User: The target is a bacterial bleomycin resistance protein, and the binder is an antibody Fv. Where do they meet?

Target sequence: MEALEPSLVPELLVADLDRSVEFWCNLCGFDVAYSRPEERFAYITLGSAHLMLEQAGVGRNWITGPLERPLGRGVNLQITVSDSEALAQALGRAGVELFMRPETKWYGVGDEEAGVHQFLVQDPDGYLVRFQSSLGRRPTALGTTL

Starting design: VH: QVQLQESGPGLVKPSETLSLTCTVSGFLVNKQALHWVRQAPGKGLEWLGVIDPFENTDYNTPFTSRLTISVDTSKNQFSLKLSSVTAADTAVYYCARANYLAFDHWGQGTLVTVSS VL: EIVLTQSPDFQSVTPKEKVTITCRASQSVRTFLHWYQQKPDQSPKLLIKHASTLQSGIPSRFSGSGSGTDFTLTINSLEAEDAATYYCQQSYSFPYTFGQGTKLEIK

The predicted pose of the binder on its target:
Amino acid sequence: MEALEPSLVPELLVADLDRSVEFWCNLCGFDVAYSRPEERFAYITLGSAHLMLEQAGVGRNWITGPLERPLGRGVNLQITVSDSEALAQALGRAGVELFMRPETKWYGVGDEEAGVHQFLVQDPDGYLVRFQSSLGRRPTALGTTL
Amino acid sequence: QVQLQESGPGLVKPSETLSLTCTVSGFLVNKQALHWVRQAPGKGLEWLGVIDPFENTDYNTPFTSRLTISVDTSKNQFSLKLSSVTAADTAVYYCARANYLAFDHWGQGTLVTVSS
Amino acid sequence: EIVLTQSPDFQSVTPKEKVTITCRASQSVRTFLHWYQQKPDQSPKLLIKHASTLQSGIPSRFSGSGSGTDFTLTINSLEAEDAATYYCQQSYSFPYTFGQGTKLEIK
Repeated sequence: MEALEPSLVPELLVADLDRSVEFWCNLCGFDVAYSRPEERFAYITLGSAHLMLEQAGVGRNWITGPLERPLGRGVNLQITVSDSEALAQALGRAGVELFMRPETKWYGVGDEEAGVHQFLVQDPDGYLVRFQSSLGRRPTALGTTL
Repeated sequence: QVQLQESGPGLVKPSETLSLTCTVSGFLVNKQALHWVRQAPGKGLEWLGVIDPFENTDYNTPFTSRLTISVDTSKNQFSLKLSSVTAADTAVYYCARANYLAFDHWGQGTLVTVSS
Repeated sequence: EIVLTQSPDFQSVTPKEKVTITCRASQSVRTFLHWYQQKPDQSPKLLIKHASTLQSGIPSRFSGSGSGTDFTLTINSLEAEDAATYYCQQSYSFPYTFGQGTKLEIK
């Protein structure tokens, strides 16, 4: 049984690796697990969330069409953090404009609701990120049987 | 183009309230983290405080009882009020914008003298 | 509160020399350390952000290095226009703090 190695690791093509590391690591709390500076590549982690950052135009890039900003159109990355409200405040104080201000949402899950505190932000290349923290579960207001 | 400019009285009497306004252009005050920094004549830079896009504030420890930072979104301005001033509050006052934690744009500064 | 101590306080330098200014933090600030240049009667200007990243529009003769507690600003070939006071600043935790400054003068 493989422990703690993710089966899916997104790789983001970025314009400037230093700028991306500033956003993801300095501001969002990711750590650089390893890097290959000559290839302008970094593997970053935050808990079980793993991402690869690769600078365009340096090494082998798999480009499927013209790259126009914002990058990653139609994809968003949901990343669970311990305190999304604190992270949203920290990003605001760092001067990062949020894509969507913090909100609380309750989603139906069977006979219960799952609560999250969440916000949306774009990285320097426009990749959309949804940071969220769990607020736990609660019974729905009606329809719950004993 | 991002610009910040301080304005206010250059002379304030001891025990009164120092009041300054920073007028900004090129960005909205409710979208950015905005700071006040001062510099006494011949001295170094001193961070005073911040207001964030959620209007939460943090002030440097010596100023927590005397300092208020606020925004006026309708005028795209933010302001500083420092009560009970003394000669030790004589300084050049700067407003500044944070971008990824660094102060990438500063106002030109305004000298405020506290004197009888 | 994190105290930043710069060295030297003052240095008289000859054009084209290499100049090194240090900043030591009283506790780790990781890479949340920035450098500013201030000329007489002017606002501070951002030179280096996040320890080592050169701000857009700043000449490449400026560079920064370090992490944790020990940081260095380097001017590889000093020019007359570089006569100024230099400050380090940490953004790791509130209150944000500045070093006491390093004044460079031209001989």

Model: The site spans two target helices, one carrying Arg19, Glu22, Phe23, Asn26 and Leu27, the other Ala88, Gln89, Gly92, Arg93 and Ala94. It continues through loop residues from Gly95 to Pro102 and includes Asp123 and Pro124. Numbering is sequential along each chain. All structures and binding effects here are computed, not measured.

User: What happens in the trial of heavy Pro53 to Leu?

Model: Predicted affinity is far lower than for the starting design. In CDR-H2, the proline rests against target Gly92 and makes a backbone hydrogen bond to target Arg101. The variant cannot be placed reliably, so its contacts offer no explanation.

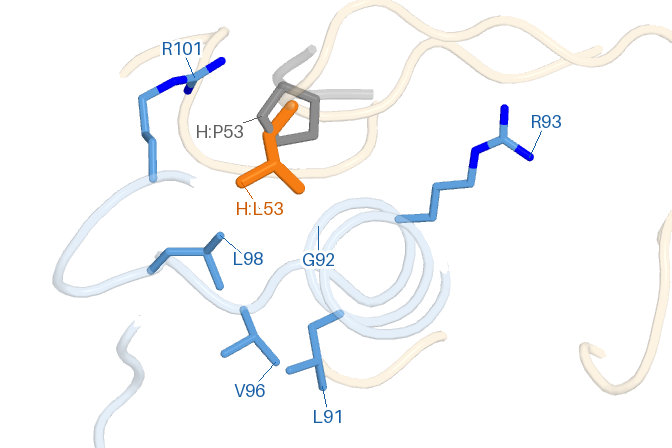
Heavy Pro53 to Leu, overlaid on the earlier pose near target Gly92 and Arg101, with the old side chain gray, the new one orange and target residues blue. The close-ups each come from a single predicted structure, whose polar contacts are dashed; the text follows the consensus of the predictions, so the two can differ.

User: What about heavy Asn30 to Trp with heavy Ala98 to Asp?

Model: The pair underperforms the start badly in silico. Heavy Asn30 in CDR-H1 only grazes target Arg101, while heavy Ala98 in CDR-H3 brushes target Arg93, Ala94 and Gly95. No dependable pose emerges afterward. Tryptophan's bulk or the cost of burying aspartate's charge could be responsible.

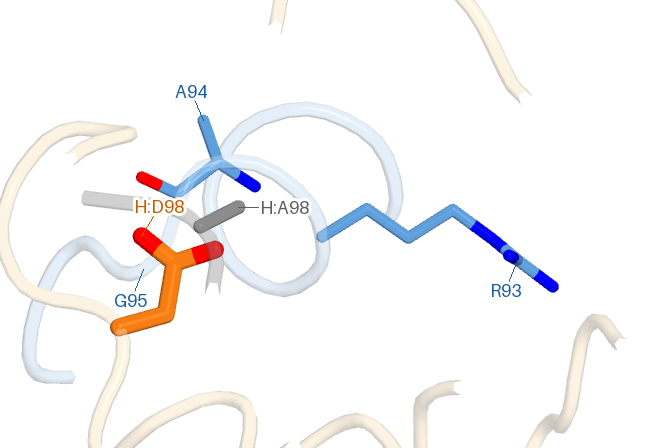
Heavy Ala98 to Asp beside target Arg93, Ala94 and Gly95.

User: And heavy Ala98 to Leu alone?

Model: It outperforms the start by a wide margin in silico and becomes the current lead. Where alanine hardly reaches the target, leucine sits against target Ala94. The longer nonpolar side chain probably fills spare room at the end of that helix.

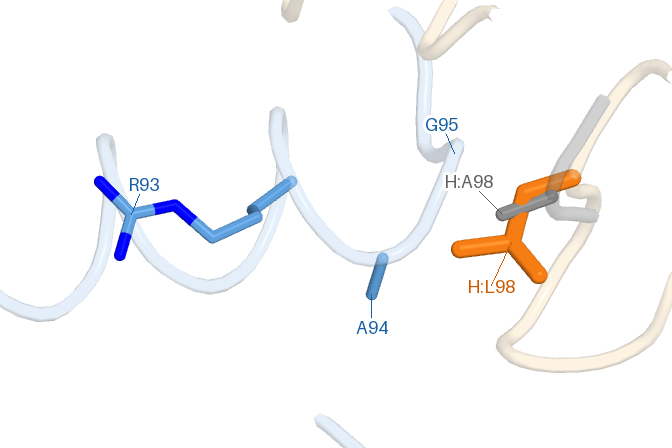
Heavy Ala98 to Leu with target Arg93, Ala94 and Gly95.

User: How do heavy Phe27 to Asn and heavy Asn99 to His fare on that background?

Model: Predicted affinity is higher, and both swaps join the current lead. Heavy Phe27 in CDR-H1 has no lasting contact, whereas asparagine hydrogen-bonds to target Glu97. Heavy position 99 skims target Ala94 and Gly95 with either residue. Elsewhere, heavy Lys31 regains the salt bridge to target Glu97 seen in the start, and light Leu54 adds a backbone hydrogen bond to target Arg19. Better polar pairing around target Glu97 is a plausible cause, though neither swap is tested alone.

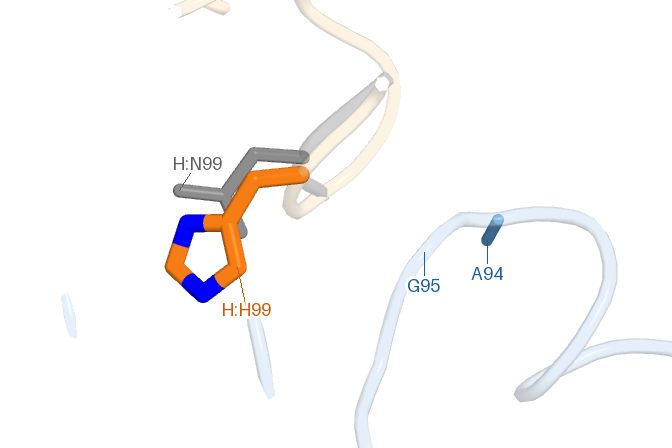
Heavy Asn99 to His near target Ala94 and Gly95.

User: What does heavy Asp52 to Lys do?

Model: It sends predicted affinity far below that of the current lead. This CDR-H2 aspartate forms a salt bridge with target Arg93, and the lysine variant has no trustworthy pose. Placing a positive charge opposite the arginine likely turns attraction into repulsion.

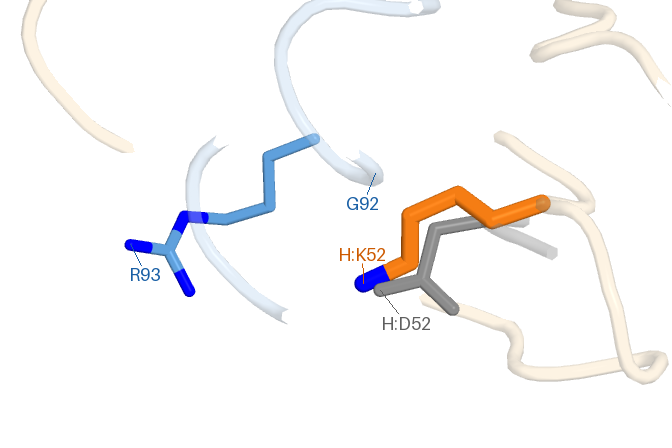
Heavy Asp52 to Lys beside target Gly92 and Arg93.

User: How about heavy Lys31 to Arg with light Phe94 to Tyr?

Model: Predicted affinity is essentially unchanged, so the current lead stays. Arginine keeps lysine's close contact and salt bridge with target Glu97 and adds a hydrogen bond to the backbone of target Leu98. In CDR-L3, either aromatic ring lies against target Arg93. Both swaps conserve the existing chemistry, which may explain the tie.

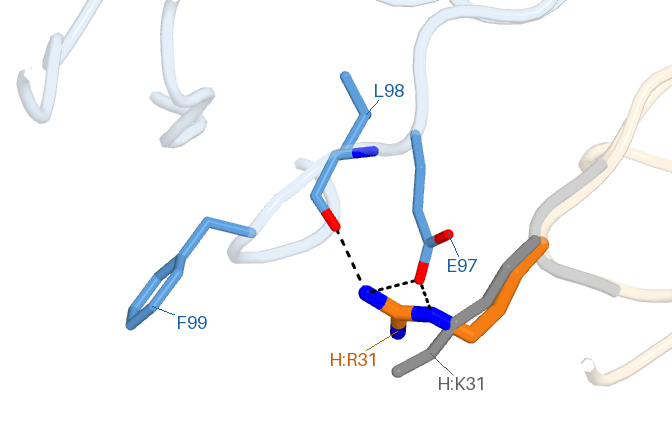
Heavy Lys31 to Arg with target Glu97, Leu98 and Phe99.

User: What comes of combining heavy Asp52 to Glu, heavy Leu101 to Asp and light Thr31 to Ile?

Model: This trial greatly underperforms the current lead in silico. Glutamate preserves the salt bridge to target Arg93, and isoleucine in CDR-L1 makes fuller contact with target Asn26 than threonine does. In CDR-H3, heavy Asp101 keeps the backbone hydrogen bond with target Ala94 but loses leucine's packing against target Leu27 and Ala94.

The pose also shifts: heavy Asn30 and Pro53 lose their backbone hydrogen bonds to target Arg101, and heavy Phe54 leaves target Ala88. A charge on a nonpolar patch is a reasonable suspect, but the swaps cannot be judged separately.

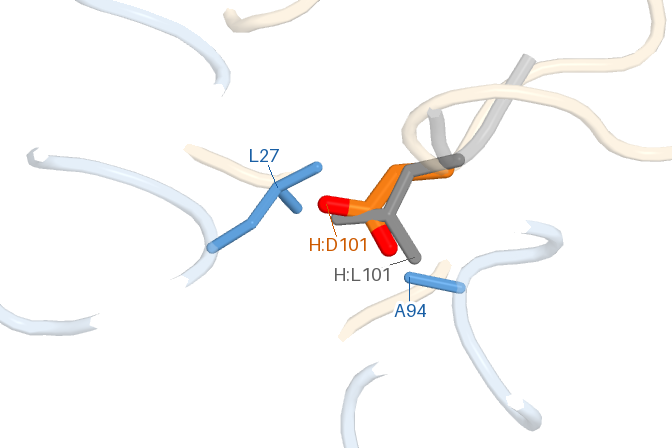
Heavy Leu101 to Asp near target Leu27 and Ala94.

User: And heavy Phe54 to Thr with light His50 to Asn?

Model: Predicted affinity is much lower. The heavy Phe54 ring in CDR-H2 nestles among target Ala88, Gln89, Arg101 and Pro102, while threonine holds no stable contact. In CDR-L2, asparagine replaces histidine's packing against target Glu22 with a hydrogen bond. Heavy Tyr100 gains contact with that glutamate, but heavy Pro53, light Thr53 and light Leu54 lose hydrogen bonds to the target. Removing the ring may be the main cost, although the light swap could contribute.

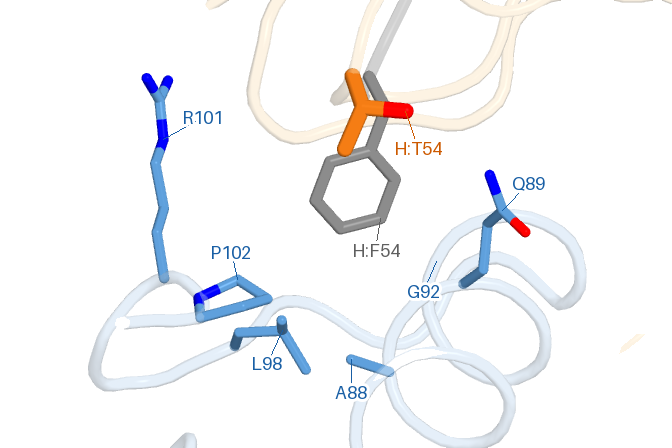
Heavy Phe54 to Thr among target Ala88, Gln89, Arg101 and Pro102.

User: What is the result of heavy Pro53 to Asp?

Model: In silico it underperforms the current lead severely. Proline's contacts with target Gly92 and Arg101 give way to an uncertain pose. Despite the arginines nearby, a charged group may be poorly suited to lying against that glycine.

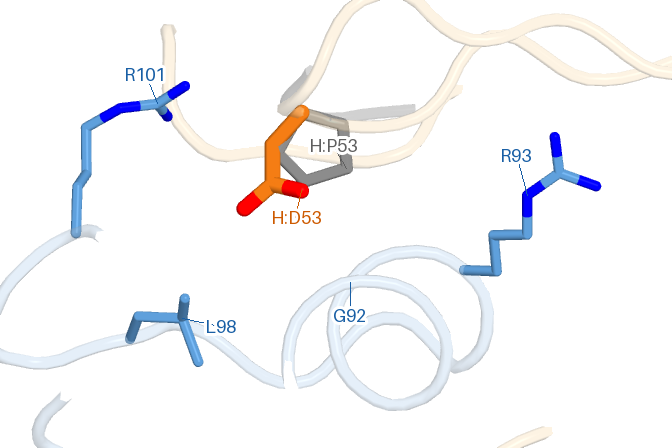
Heavy Pro53 to Asp near target Gly92, Arg93 and Arg101.

User: What about heavy Pro53 to Lys, heavy His99 to Asp and light Phe94 to Asp together?

Model: Together they give far lower predicted affinity. In the current lead, heavy Pro53 meets target Gly92 and Arg101, heavy His99 brushes target Ala94 and Gly95, and light Phe94 leans on target Arg93. The variant has no reliable placement. These spots may tolerate new charges poorly, but no single swap can be blamed.

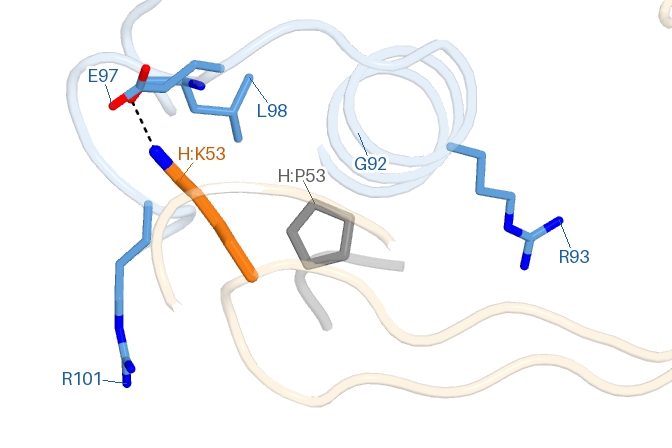
Heavy Pro53 to Lys near target Gly92, Glu97 and Arg101.

User: How does heavy Phe54 to Val compare?

Model: It falls far short of the current lead in predicted affinity. Valine sustains none of the ring's contacts with target Ala88, Gln89, Arg101 and Pro102, and the backbone hydrogen bonds from heavy Asn30 and Pro53 to target Arg101 disappear. This isolated swap suggests that being nonpolar is not enough here: the ring's reach and broad face seem to matter, perhaps also by steadying its neighbors.

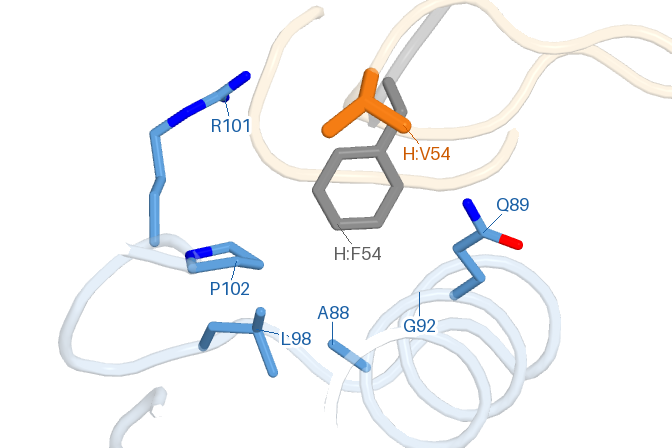
Heavy Phe54 to Val among target Ala88, Gln89, Arg101 and Pro102.

User: What follows from heavy Tyr100 to Trp, heavy Leu101 to His and light Thr53 to Asn?

Model: The combination underperforms in silico. Tryptophan retains tyrosine's contacts with target Phe23, Leu27, Val96 and Pro124 and also reaches target Arg19 and Glu22. Histidine stays against target Ala94 but loses target Leu27. Both positions keep their backbone hydrogen bonds with target Ala94.

Light Asn53 hydrogen-bonds to target Glu22 as threonine does. Light Lys49 and His50 gain polar links to that glutamate, and heavy Asn56 to target Gln89, while light Leu54 loses its bond to target Arg19. The added contacts may not repay the loss of leucine's nonpolar fit, though the cause is not isolated.

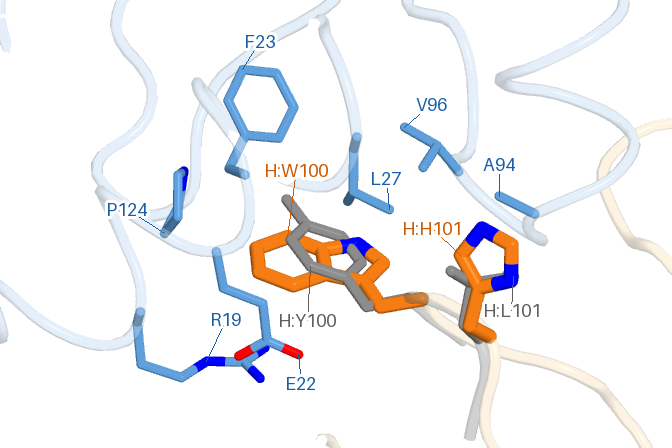
Heavy Tyr100 to Trp and heavy Leu101 to His with target Phe23, Leu27, Ala94 and Val96.

User: And heavy Leu28 to Ser, heavy Pro53 to Leu and light Phe94 to Tyr?

Model: Predicted affinity is higher, and all three enter the current lead. Heavy position 28 has no persistent contact either way. Heavy Leu53 keeps proline's contact with target Gly92 and its backbone hydrogen bond to target Arg101, and light Tyr94 stays against target Arg93. Heavy Phe54 now touches target Gly92, and heavy Asn56 hydrogen-bonds to target Gln89. However, heavy Asp52 and Asp58 lose their salt bridges to target Arg93, and light Leu54 its bond to target Arg19.

These contacts do not clearly explain the gain. Heavy Pro53 to Leu alone sharply lowers the start's predicted affinity, so its effect appears to depend on the surrounding sequence.

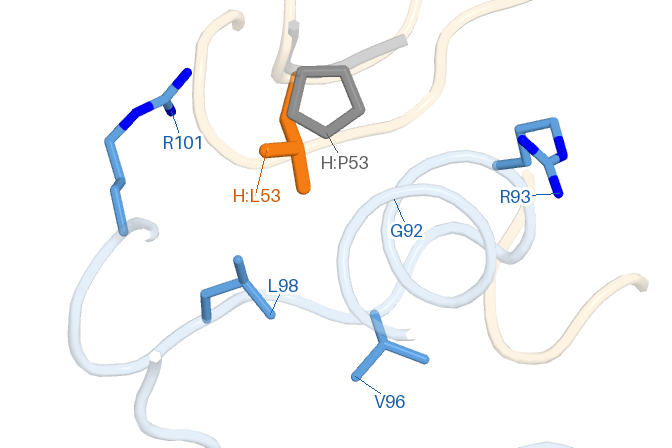
Heavy Pro53 to Leu near target Gly92, Arg93 and Arg101.

User: What happens with heavy Lys31 to Arg and heavy Asn56 to Gly?

Model: That pair has lower predicted affinity than the current lead. Arginine still touches target Glu97 but lacks lysine's salt bridge. Glycine in CDR-H2 gives up the hydrogen bond to target Gln89, and heavy Phe54 loses target Gly92. Since the arginine also appears in a neutral pair, the missing asparagine or a looser loop may matter more, but that remains uncertain.

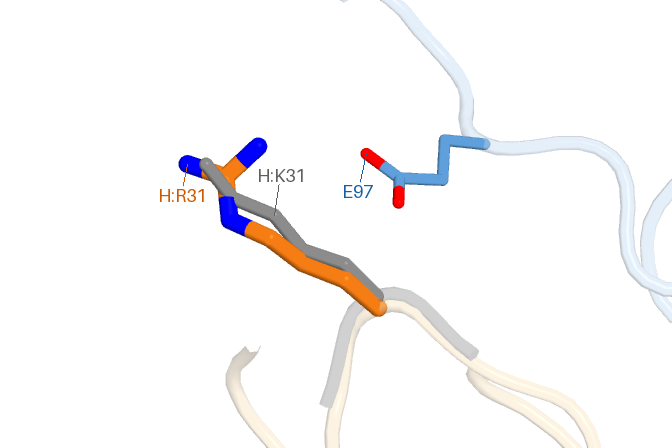
Heavy Lys31 to Arg beside target Glu97.

User: Which design ranks highest overall?

Model: The current lead, which far outperforms the start in silico and has a confidently predicted interface. It carries heavy Phe27 to Asn, Leu28 to Ser, Pro53 to Leu, Ala98 to Leu and Asn99 to His, plus light Phe94 to Tyr.

Its sequence: VH: QVQLQESGPGLVKPSETLSLTCTVSGNSVNKQALHWVRQAPGKGLEWLGVIDLFENTDYNTPFTSRLTISVDTSKNQFSLKLSSVTAADTAVYYCARLHYLAFDHWGQGTLVTVSS VL: EIVLTQSPDFQSVTPKEKVTITCRASQSVRTFLHWYQQKPDQSPKLLIKHASTLQSGIPSRFSGSGSGTDFTLTINSLEAEDAATYYCQQSYSYPYTFGQGTKLEIK

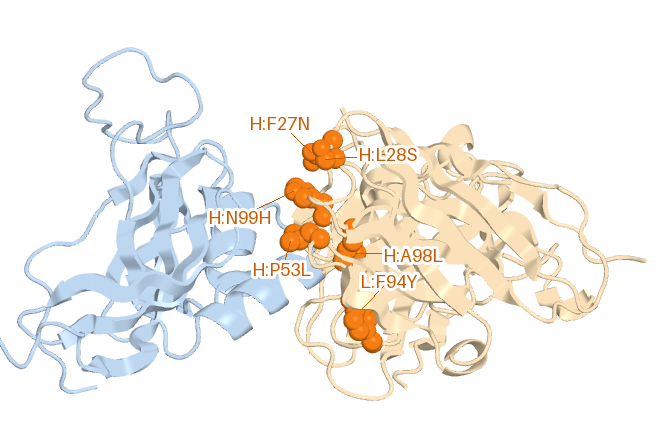
The whole final complex, with the target pale blue, the binder pale orange and side chains that differ from the start as orange spheres.

User: What does this target want from a binder?

Model: The predictions favor nonpolar contacts edged by polar ones. The clearest evidence, from single swaps, supports an aromatic ring at heavy 54, among target Ala88, Gln89, Arg101 and Pro102, and leucine at heavy 98 against target Ala94. Heavy Tyr100 and Leu101 cover the nonpolar patch around target Leu27 while their backbones bond to target Ala94.

At the edges, the favored design offers heavy Asn27 and positively charged Lys31 to target Glu97, heavy Asn56 to target Gln89, and light Lys49, His50 and Thr53 to target Glu22. Aromatic rings at light 32 and 94 meet target Asn26 and Arg93, respectively.

The predictions argue against shrinking heavy 54, a positive charge at heavy 52 and aspartate at heavy 53, where proline or, in a suitable background, leucine fits. Less certainly, because the evidence comes from combined swaps, they disfavor aspartate at heavy 98 and polar replacements for heavy Leu101.